Target, an OmpA-like domain-containing protein from Alphaproteobacteria: MCENVAFTVYFEWDKSDLTAAAHDLIASAANKAQRCTITLATVTGYTDKSGSKRYNVGLSKRRAEIVRGELVSRGVNGGLITIDYKGESDPAVQTPDGAREPLNRRSAVFIQVR

Starting nanobody, numbered sequentially along its chain: QVQLQESGGGLVQAGGSLRLSCTTSGFNVLNYAISWFRQAPGEEREFVGAIVVIIDRTYYADSVKGRFTISRDNAKNTFYLQMNSLKTEDTAVYYCAAVTLALFSLRNSKAYAYWGQGTQVTVSS

This is the structural model for those sequences.
């Protein structure tokens, strides 16, 4: 049975590089999704509230883009992948402004299959 | 099928220690937070702490910081809650629970879809 795949990858402070755990999770998710026909995917980047809002929009974009690139390198058709980026908006965990929070430094991925 | 099962509850004197276990199956732990909640009679479920494996981080309620520690046995899909310096107010049914990191609020019990059956911890004075 084909089921959609949802997962989240995380980043070190002020970085958009994929950690080893992020690589492993993306590989597992891509393999699972590719047992079916992928119809679309979305990647949304986020930051914590440290740094300026304007800087964090750019960082969140970079975080979404690197995840898209890794999905492509693992065989996902890039034309099916939509990027979004939220900067420090929509935190997973509410924190004071300026706070570093590993749970908010993330890219959320949804892969739709049939 | 996602499953969680707690064990290790019991009766302990105040000041003592107890270790709870949560055995998990049916999901990729890298995509979940594993959390402990507790519930005393007549109370809402209260967040105790969580581990988020993918970032190797633990989170604790203020009431237990410094006394409780969450850890993981990678080889056995088992998570532990080590409870030290126990107080009578720690008496409760303790639950482990899992929430997908795609749609979560770490500290809100209503966000969690998967729960164990609970294990009773009783701290006597």
């Amino acid at each position: 049975m084909c089921e959609n795949v949802a997962f989240t990858v995380y980043f070190e402070w002020d970085k958009s590089d994929l950690t080893a755990a992020a690589h492993d999770l993306i590989a597992s998710a891509a393999n699972k999704a590719q047992r079916c026909t992928i119809t679309l995917a979305t990647v949304t980047g986020y930051t914590d509230k440290s740094g300026s809002k304007r800087y964090n929009v750019g960082l969140s974009k970079r975080r979404a883009e690197i995840v898209r690139g890794e999905l492509v390198s693992r065989g996902v058709n890039g034309g099916l992948i939509t990027i979004d980026y939220k900067g420090e908006s929509d935190p997973a965990v509410q924190t004071p402004d300026g706070a570093r929070e590993p749970l908010n430094r993330r890219s959320a991925v949804f892969i739709q299959v049939r | 099928q996602v499953q969680l099962q707690e064990s290790g509850g019991g009766l302990v004197q105040a000041g003592g220690s107890l270790r709870l276990s949560c055995t998990t199956s049916g999901f990729n732990v890298l995509n979940y937070a594993i959390s402990w909640f507790r519930q005393a009679p007549g109370e809402e479920r209260e967040f105790v702490g969580a581990i988020v494996v993918i970032i190797d981080r633990t989170y604790y309620a203020d009431s237990v910081k410094g006394r409780f520690t969450i850890s993981r046995d990678n080889a056995k899909n088992t998570f532990y809650l080590q409870m030290n310096s126990l107080k009578t107010e720690d008496t409760a049914v303790y639950y482990c629970a899992a929430v997908t990191l795609a749609l979560f609020s770490l500290r809100n019990s209503k966000a969690y879809a998967y729960w164990g059956q609970g294990t009773q911890v009783t701290v006597s004075s």

All structures and binding outcomes here come from computation, and none has been measured.

## Variant 1: F104V

The binder's F104, in CDR3, rests against target A92 and L103. Is F104V a predicted improvement or a regression over the starting design?

Neither; it performs about on par, and F104 stays. The variant cannot be placed reliably on the target, but the tie suggests that an aromatic ring is not essential here.

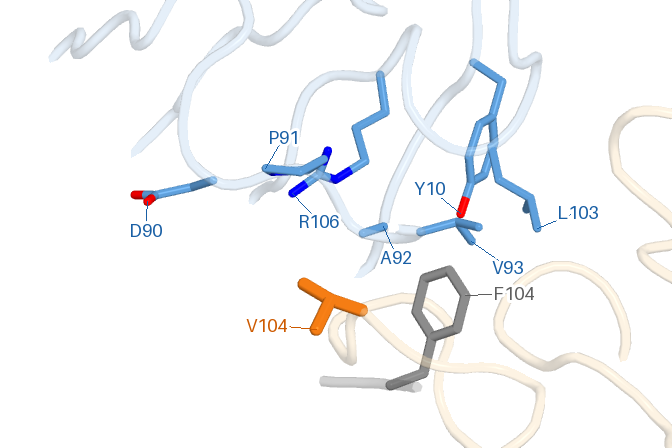
F104V overlaid on the earlier pose, with the old side chain gray, the new one orange and target residues, including A92 and L103, blue. These views use one predicted model apiece and draw its polar contacts as dashes; some don't hold up in repeat predictions, and the text doesn't count them.

## Variant 2: L101E and L106W

In CDR3, L101 lies against target Y10 and hydrogen-bonds through its backbone to target T8, while L106 grazes target L103. Would L101E with L106W be worth keeping?

No, predicted binding declines. The new contacts are uncertain. A charge beside the target's aromatic ring could be costly, as could tryptophan's bulk.

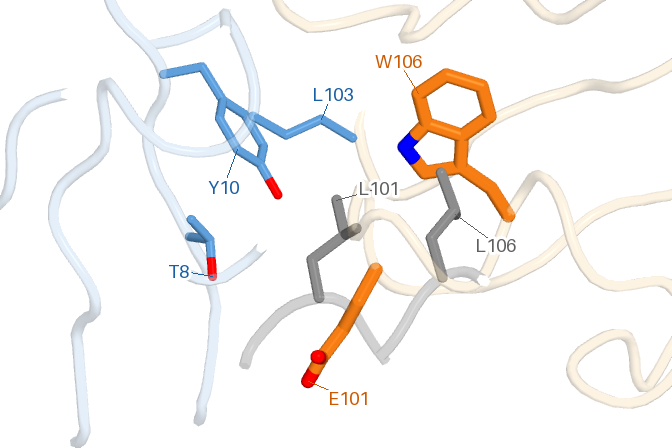
L101E and L106W near target T8, Y10 and L103.

## Variant 3: I54V and L106Y

I54, in CDR2, contacts target Y10 and L25, and binder L106 just reaches target L103. Is the I54V and L106Y variant predicted to bind more strongly than the best design so far?

No, more weakly, so both edits are dropped. No dependable pose emerges. Valine may cover less hydrophobic surface, or tyrosine may crowd its neighbours.

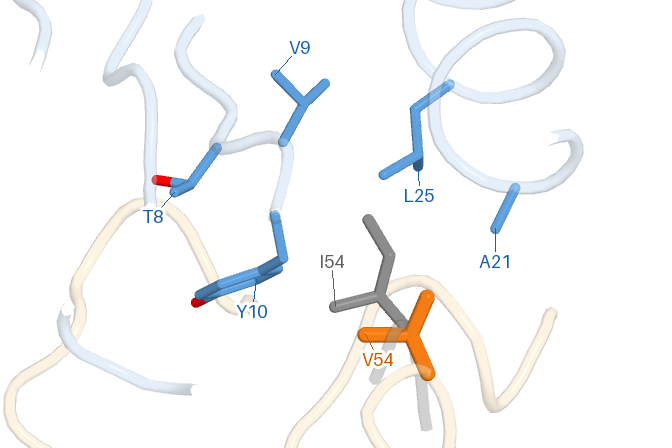
I54V near target Y10, A21 and L25.

## Variant 4: R57Y and F104L

R57, in CDR2, touches target P102 and sits near the like charge of target R105. Binder F104 meets target A92 and L103. Do R57Y and F104L leave predicted binding better or worse?

Worse, and the starting design stands. Any relief of charge repulsion is apparently outweighed, though without a reliable structure the cause is unclear.

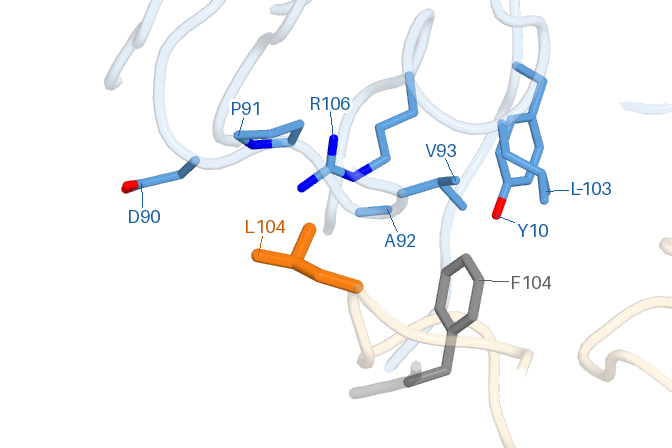
F104L overlaid on the earlier pose, near target A92 and L103.

## Variant 5: T100N and F104L

T100, in CDR3, has no consistent target contact, while F104 leans on target A92 and L103. Does T100N with F104L help or hurt?

It helps greatly in the prediction, and both edits are carried forward. N100 lies against target A6 and hydrogen-bonds to its backbone, while L104 keeps phenylalanine's partners. Binder N31 loses its own bond to that backbone, and binder R57 is no longer close to target R105. Asparagine's amide may anchor CDR3 to the target strand, but neither edit is tested alone.

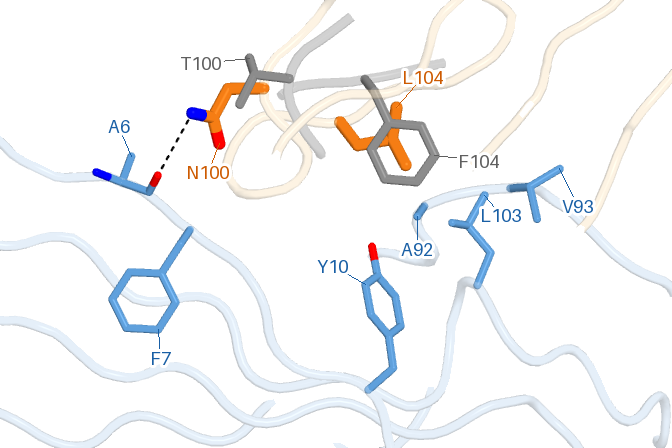
T100N and F104L with target A6, F7, A92 and L103.

## Variant 6: V52T and R57Q

In CDR2, V52 and R57 touch a target helix at L103 and P102, respectively. How does V52T with R57Q look for binding?

Poor; predicted binding deteriorates sharply, and neither edit is kept. The pose is unresolved. Threonine may bring an unwelcome hydroxyl to a nonpolar contact, or glutamine may lack arginine's reach.

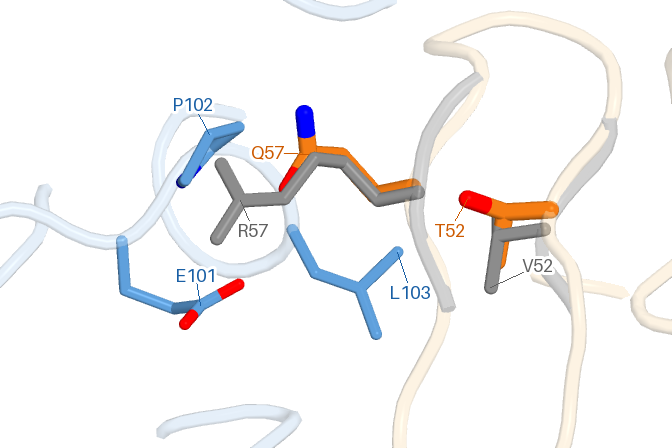
V52T and R57Q beside target E101, P102 and L103.

## Variant 7: R57Y and L104I

Binder R57 meets target P102, and binder L104 meets target A92 and L103. Is R57Y with L104I an improvement or a regression over the best design so far?

A large predicted regression, so both are discarded. No trustworthy pose shows why. Both variants containing R57Y lose ground, which casts suspicion on it, though isoleucine's branching near the backbone could also fit badly.

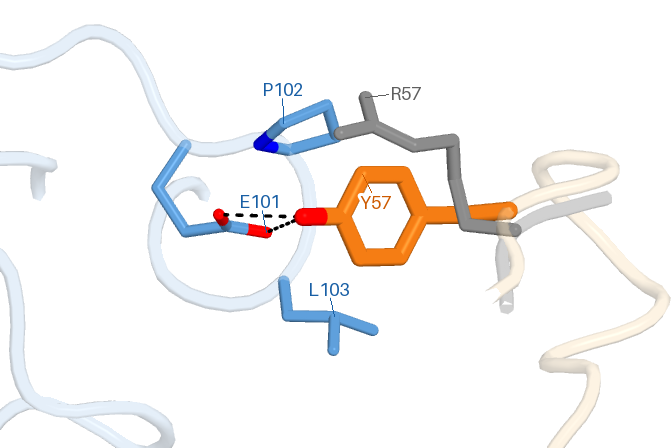
R57Y beside target E101, P102 and L103.

## Variant 8: L104Y

Binder L104 sits against the nonpolar side chains of target A92 and L103. Would L104Y alone be worth adopting?

No, computed binding declines steeply. Tyrosine makes no lasting contact with the target. Since phenylalanine reaches this patch in the starting design, the likely difficulty is the polarity or extra length of the hydroxyl.

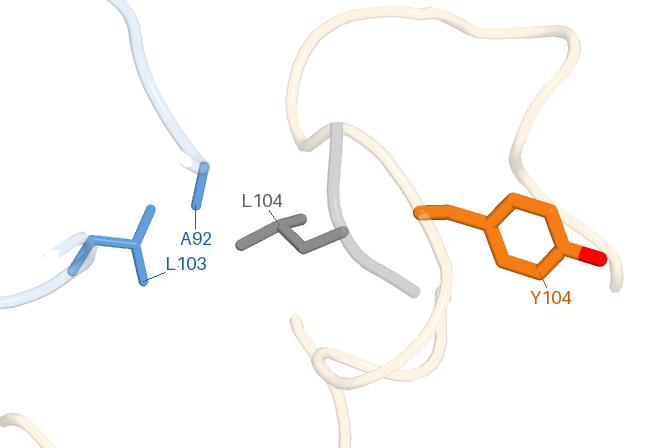
L104Y with target A92 and L103.

## Variant 9: I54W and I55L

Binder I54 and I55 both contact target Y10, and I55 also reaches target P102 and L103. Do I54W and I55L make a stronger binder than the best design so far?

No, the prediction is far weaker, and both isoleucines stay. The variant's placement is uncertain. Tryptophan may be too large, or leucine the wrong shape to span strand and helix.

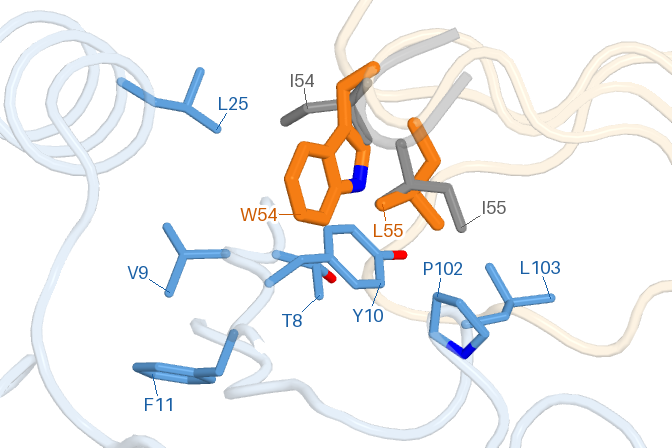
I54W and I55L overlaid on the earlier pose, near target Y10, L25, P102 and L103.

## Variant 10: N31D and I55N

N31, in CDR1, brushes target A6, F7 and L25, while binder I55 nestles among target Y10, P102 and L103. Do N31D and I55N leave binding better or worse?

Far worse by prediction, so neither is retained. The new contacts are unknown, but both edits add polarity beside largely hydrophobic surfaces, where shedding water probably goes unrewarded.

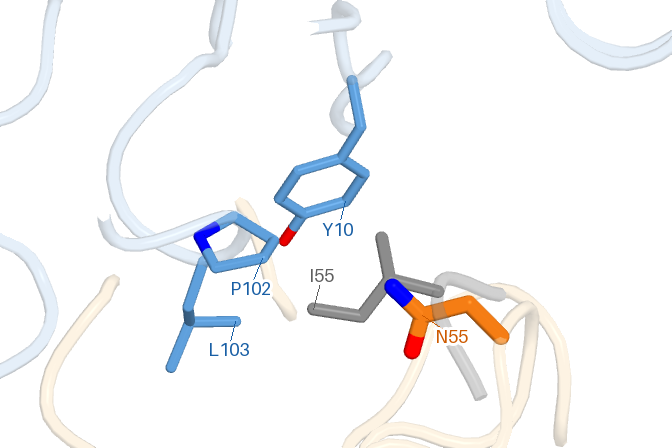
I55N overlaid on the earlier pose, with target Y10, P102 and L103.

## Variant 11: L101K

Binder L101 sets its side chain against target Y10 and bonds through its backbone to target T8. Does L101K help or hurt?

It badly hurts predicted binding, and leucine stays. No reliable pose is found. A flexible, charged lysine is plausibly a poorer partner for the aromatic ring than compact, nonpolar leucine.

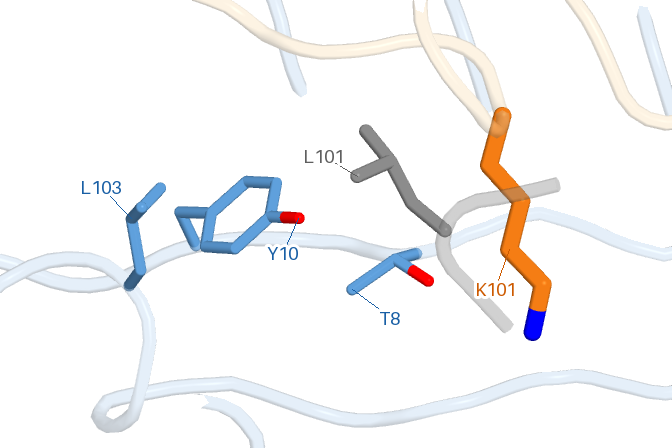
L101K near target T8, Y10 and L103.

## Variant 12: S105Y

S105, in CDR3, makes only glancing contact with A92 in a target loop. How does S105Y look for binding?

Very promising: predicted binding improves greatly, making this the best design so far. Y105 lies against target D90 and hydrogen-bonds to it. This single edit earns the credit, probably because the longer side chain reaches a polar partner that serine cannot.

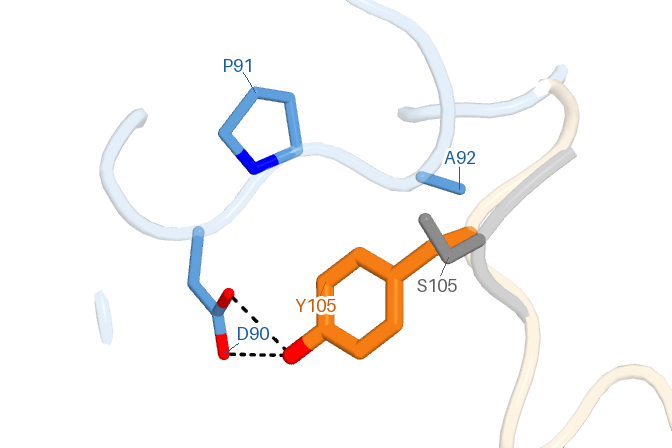
S105Y beside target D90, P91 and A92.

## Variant 13: R57K and N100D

Binder R57 now forms a salt bridge with target E101 besides touching target P102, and binder N100 bonds to the backbone of target A6. Is R57K with N100D an improvement or a regression?

A large predicted regression, and neither edit is kept. The geometry is uncertain. Aspartate lacks asparagine's hydrogen-bond donor, and lysine lacks arginine's broad, flat tip; either loss could matter.

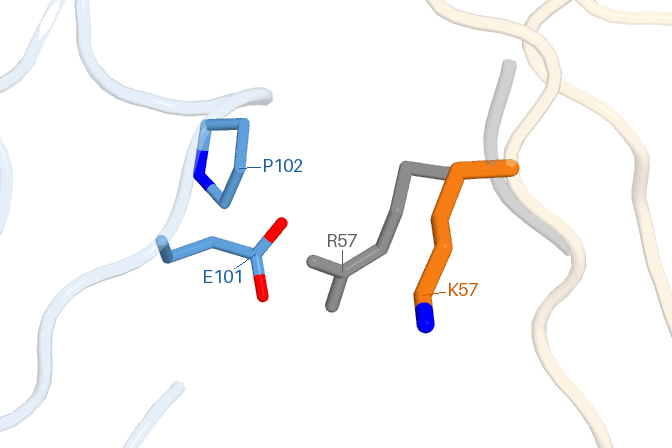
R57K overlaid on the earlier pose, with target E101 and P102.

## Variant 14: Y59K

Y59, in CDR2, hydrogen-bonds to target E101 and rests against both it and target L103. Would Y59K be worth keeping?

No, modelled binding falls sharply. The binder adopts a different pose, in which K59 has no stable target contact. Although lysine could in principle pair with glutamate, the site seems to need tyrosine's combination of ring and hydroxyl.

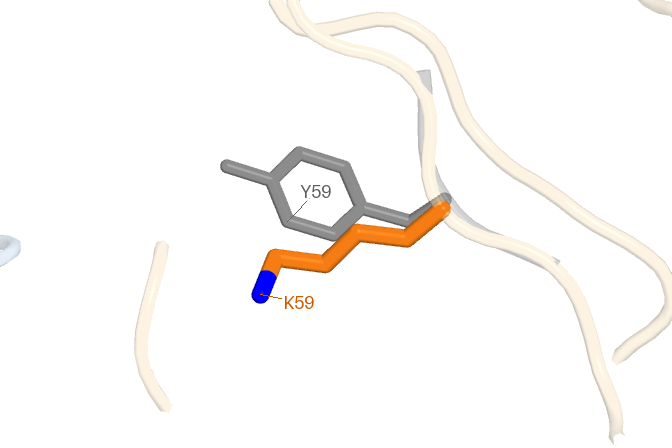
Y59K with the old binder overlaid on the new pose, and no target residue near enough to draw.

## Variant 15: N100D and L101F

Binder N100 bonds to the backbone of target A6, and binder L101 engages target T8 and Y10. Is the N100D and L101F variant a stronger binder than the best design so far?

No, it is predicted to be much weaker and is set aside. Its contacts cannot be assigned. Both N100D variants fare badly, consistent with a need for the amide, but phenylalanine's size could also contribute.

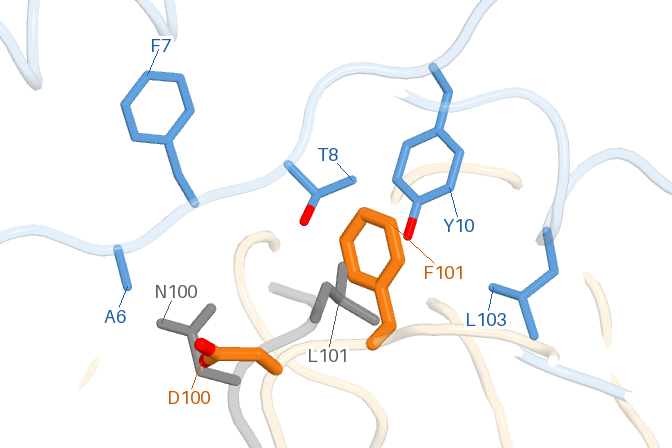
N100D and L101F overlaid on the earlier pose, near target A6, T8 and Y10.

## Variant 16: I54L and L101F

Binder I54 and L101 share target Y10, and L101 also bonds to target T8. Do I54L and L101F leave binding better or worse?

Much worse in the computation, so both are dropped. There is no dependable structure, but because both edits remain hydrophobic, shape probably matters around this ring too.

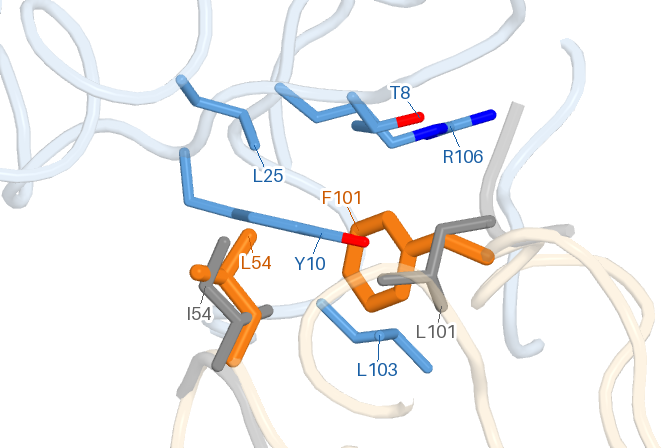
I54L and L101F overlaid on the earlier pose, near target T8, Y10 and L25.

## Variant 17: Y59K and L106M

Binder Y59 engages target E101 and L103. Binder L106 now contacts target V93 and L103 and shares a backbone-to-backbone hydrogen bond with target A92. Does Y59K with L106M help or hurt?

It severely hurts predicted binding and is not adopted. The pose is unresolved. Y59K alone is already very costly, so this says little about methionine.

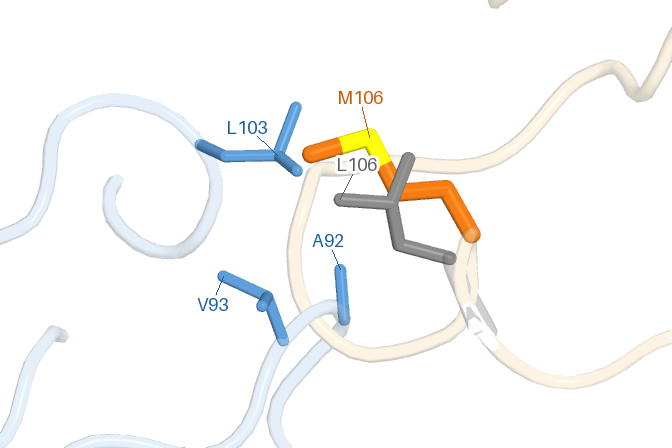
L106M overlaid on the earlier pose, with target A92, V93 and L103.

## Variant 18: L101I and Y105L

Binder L101 meets target T8 and Y10, while binder Y105 hydrogen-bonds to target D90. How does L101I with Y105L look for binding?

Poor; expected binding deteriorates greatly, and neither edit stays. No pose is reliable, but leucine's side chain cannot hydrogen-bond to target D90, and isoleucine may fit target Y10 less well.

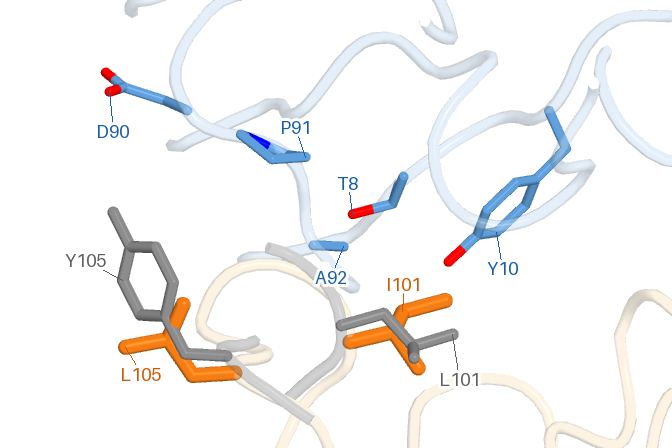
L101I and Y105L with target T8, Y10, D90 and A92.

## Variant 19: Y105K and R107L

In CDR3, Y105 bonds to target D90, and R107 skims target V93. Is Y105K with R107L an improvement or a regression over the best design so far?

A predicted improvement, and both edits are kept. K105 forms a salt bridge with target D90 and hydrogen-bonds to the backbones of target D90 and P91, while L107 has no persistent target contact. These gains appear to outweigh the nearby positive charge of target R106 and the loss of binder L101's bond to target T8. The contacts point to lysine, but its effect is not isolated.

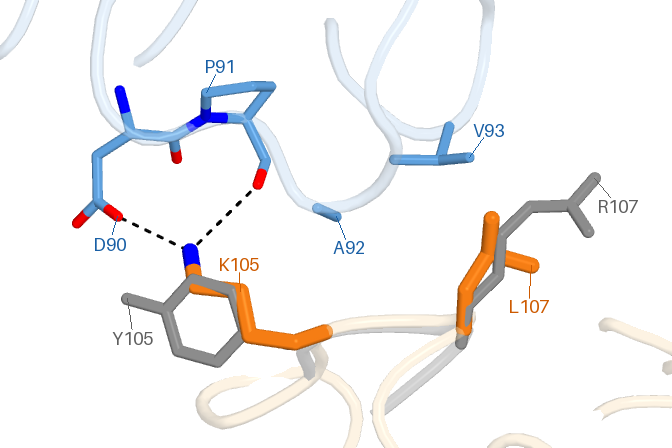
Y105K and R107L beside target D90, P91, A92 and V93.

## The best design overall

Variant 19 carries T100N, F104L, S105K and R107L relative to the start, and is predicted to bind far better than that design.

Its sequence: QVQLQESGGGLVQAGGSLRLSCTTSGFNVLNYAISWFRQAPGEEREFVGAIVVIIDRTYYADSVKGRFTISRDNAKNTFYLQMNSLKTEDTAVYYCAAVNLALLKLLNSKAYAYWGQGTQVTVSS

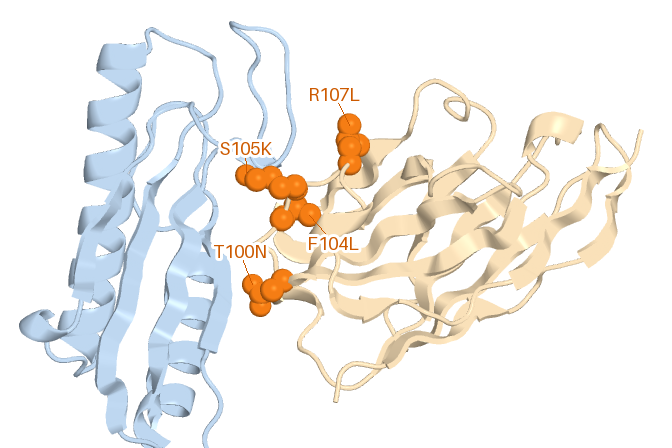
The whole final complex, with the target pale blue, the binder pale orange and side chains that differ from the start as orange spheres.

## What this target wants from a binder

The predictions favor closely fitted aliphatic side chains over target Y10 and L103. Binder I54, I55 and L101 cover the first, and binder V52, I55, L104 and L106 surround the second.

Around this core, they favor well-placed polar groups: asparagine at binder position 100 for the backbone of target A6, tyrosine at 59 for target E101, and arginine at 57 beside target P102. Binder position 105 suits a long hydrogen-bond donor that reaches target D90, either tyrosine or, alongside R107L, lysine. Backbone bonds from binder A102 to target T8 and from binder L106 to target A92 further secure CDR3.

They disfavor lysine at binder positions 59 and 101 and tyrosine at 104. Paired edits also caution, less conclusively, against aspartate at 100, polar residues at 52 and 55, replacing R57, and reshaping the hydrophobic side chains that meet target Y10.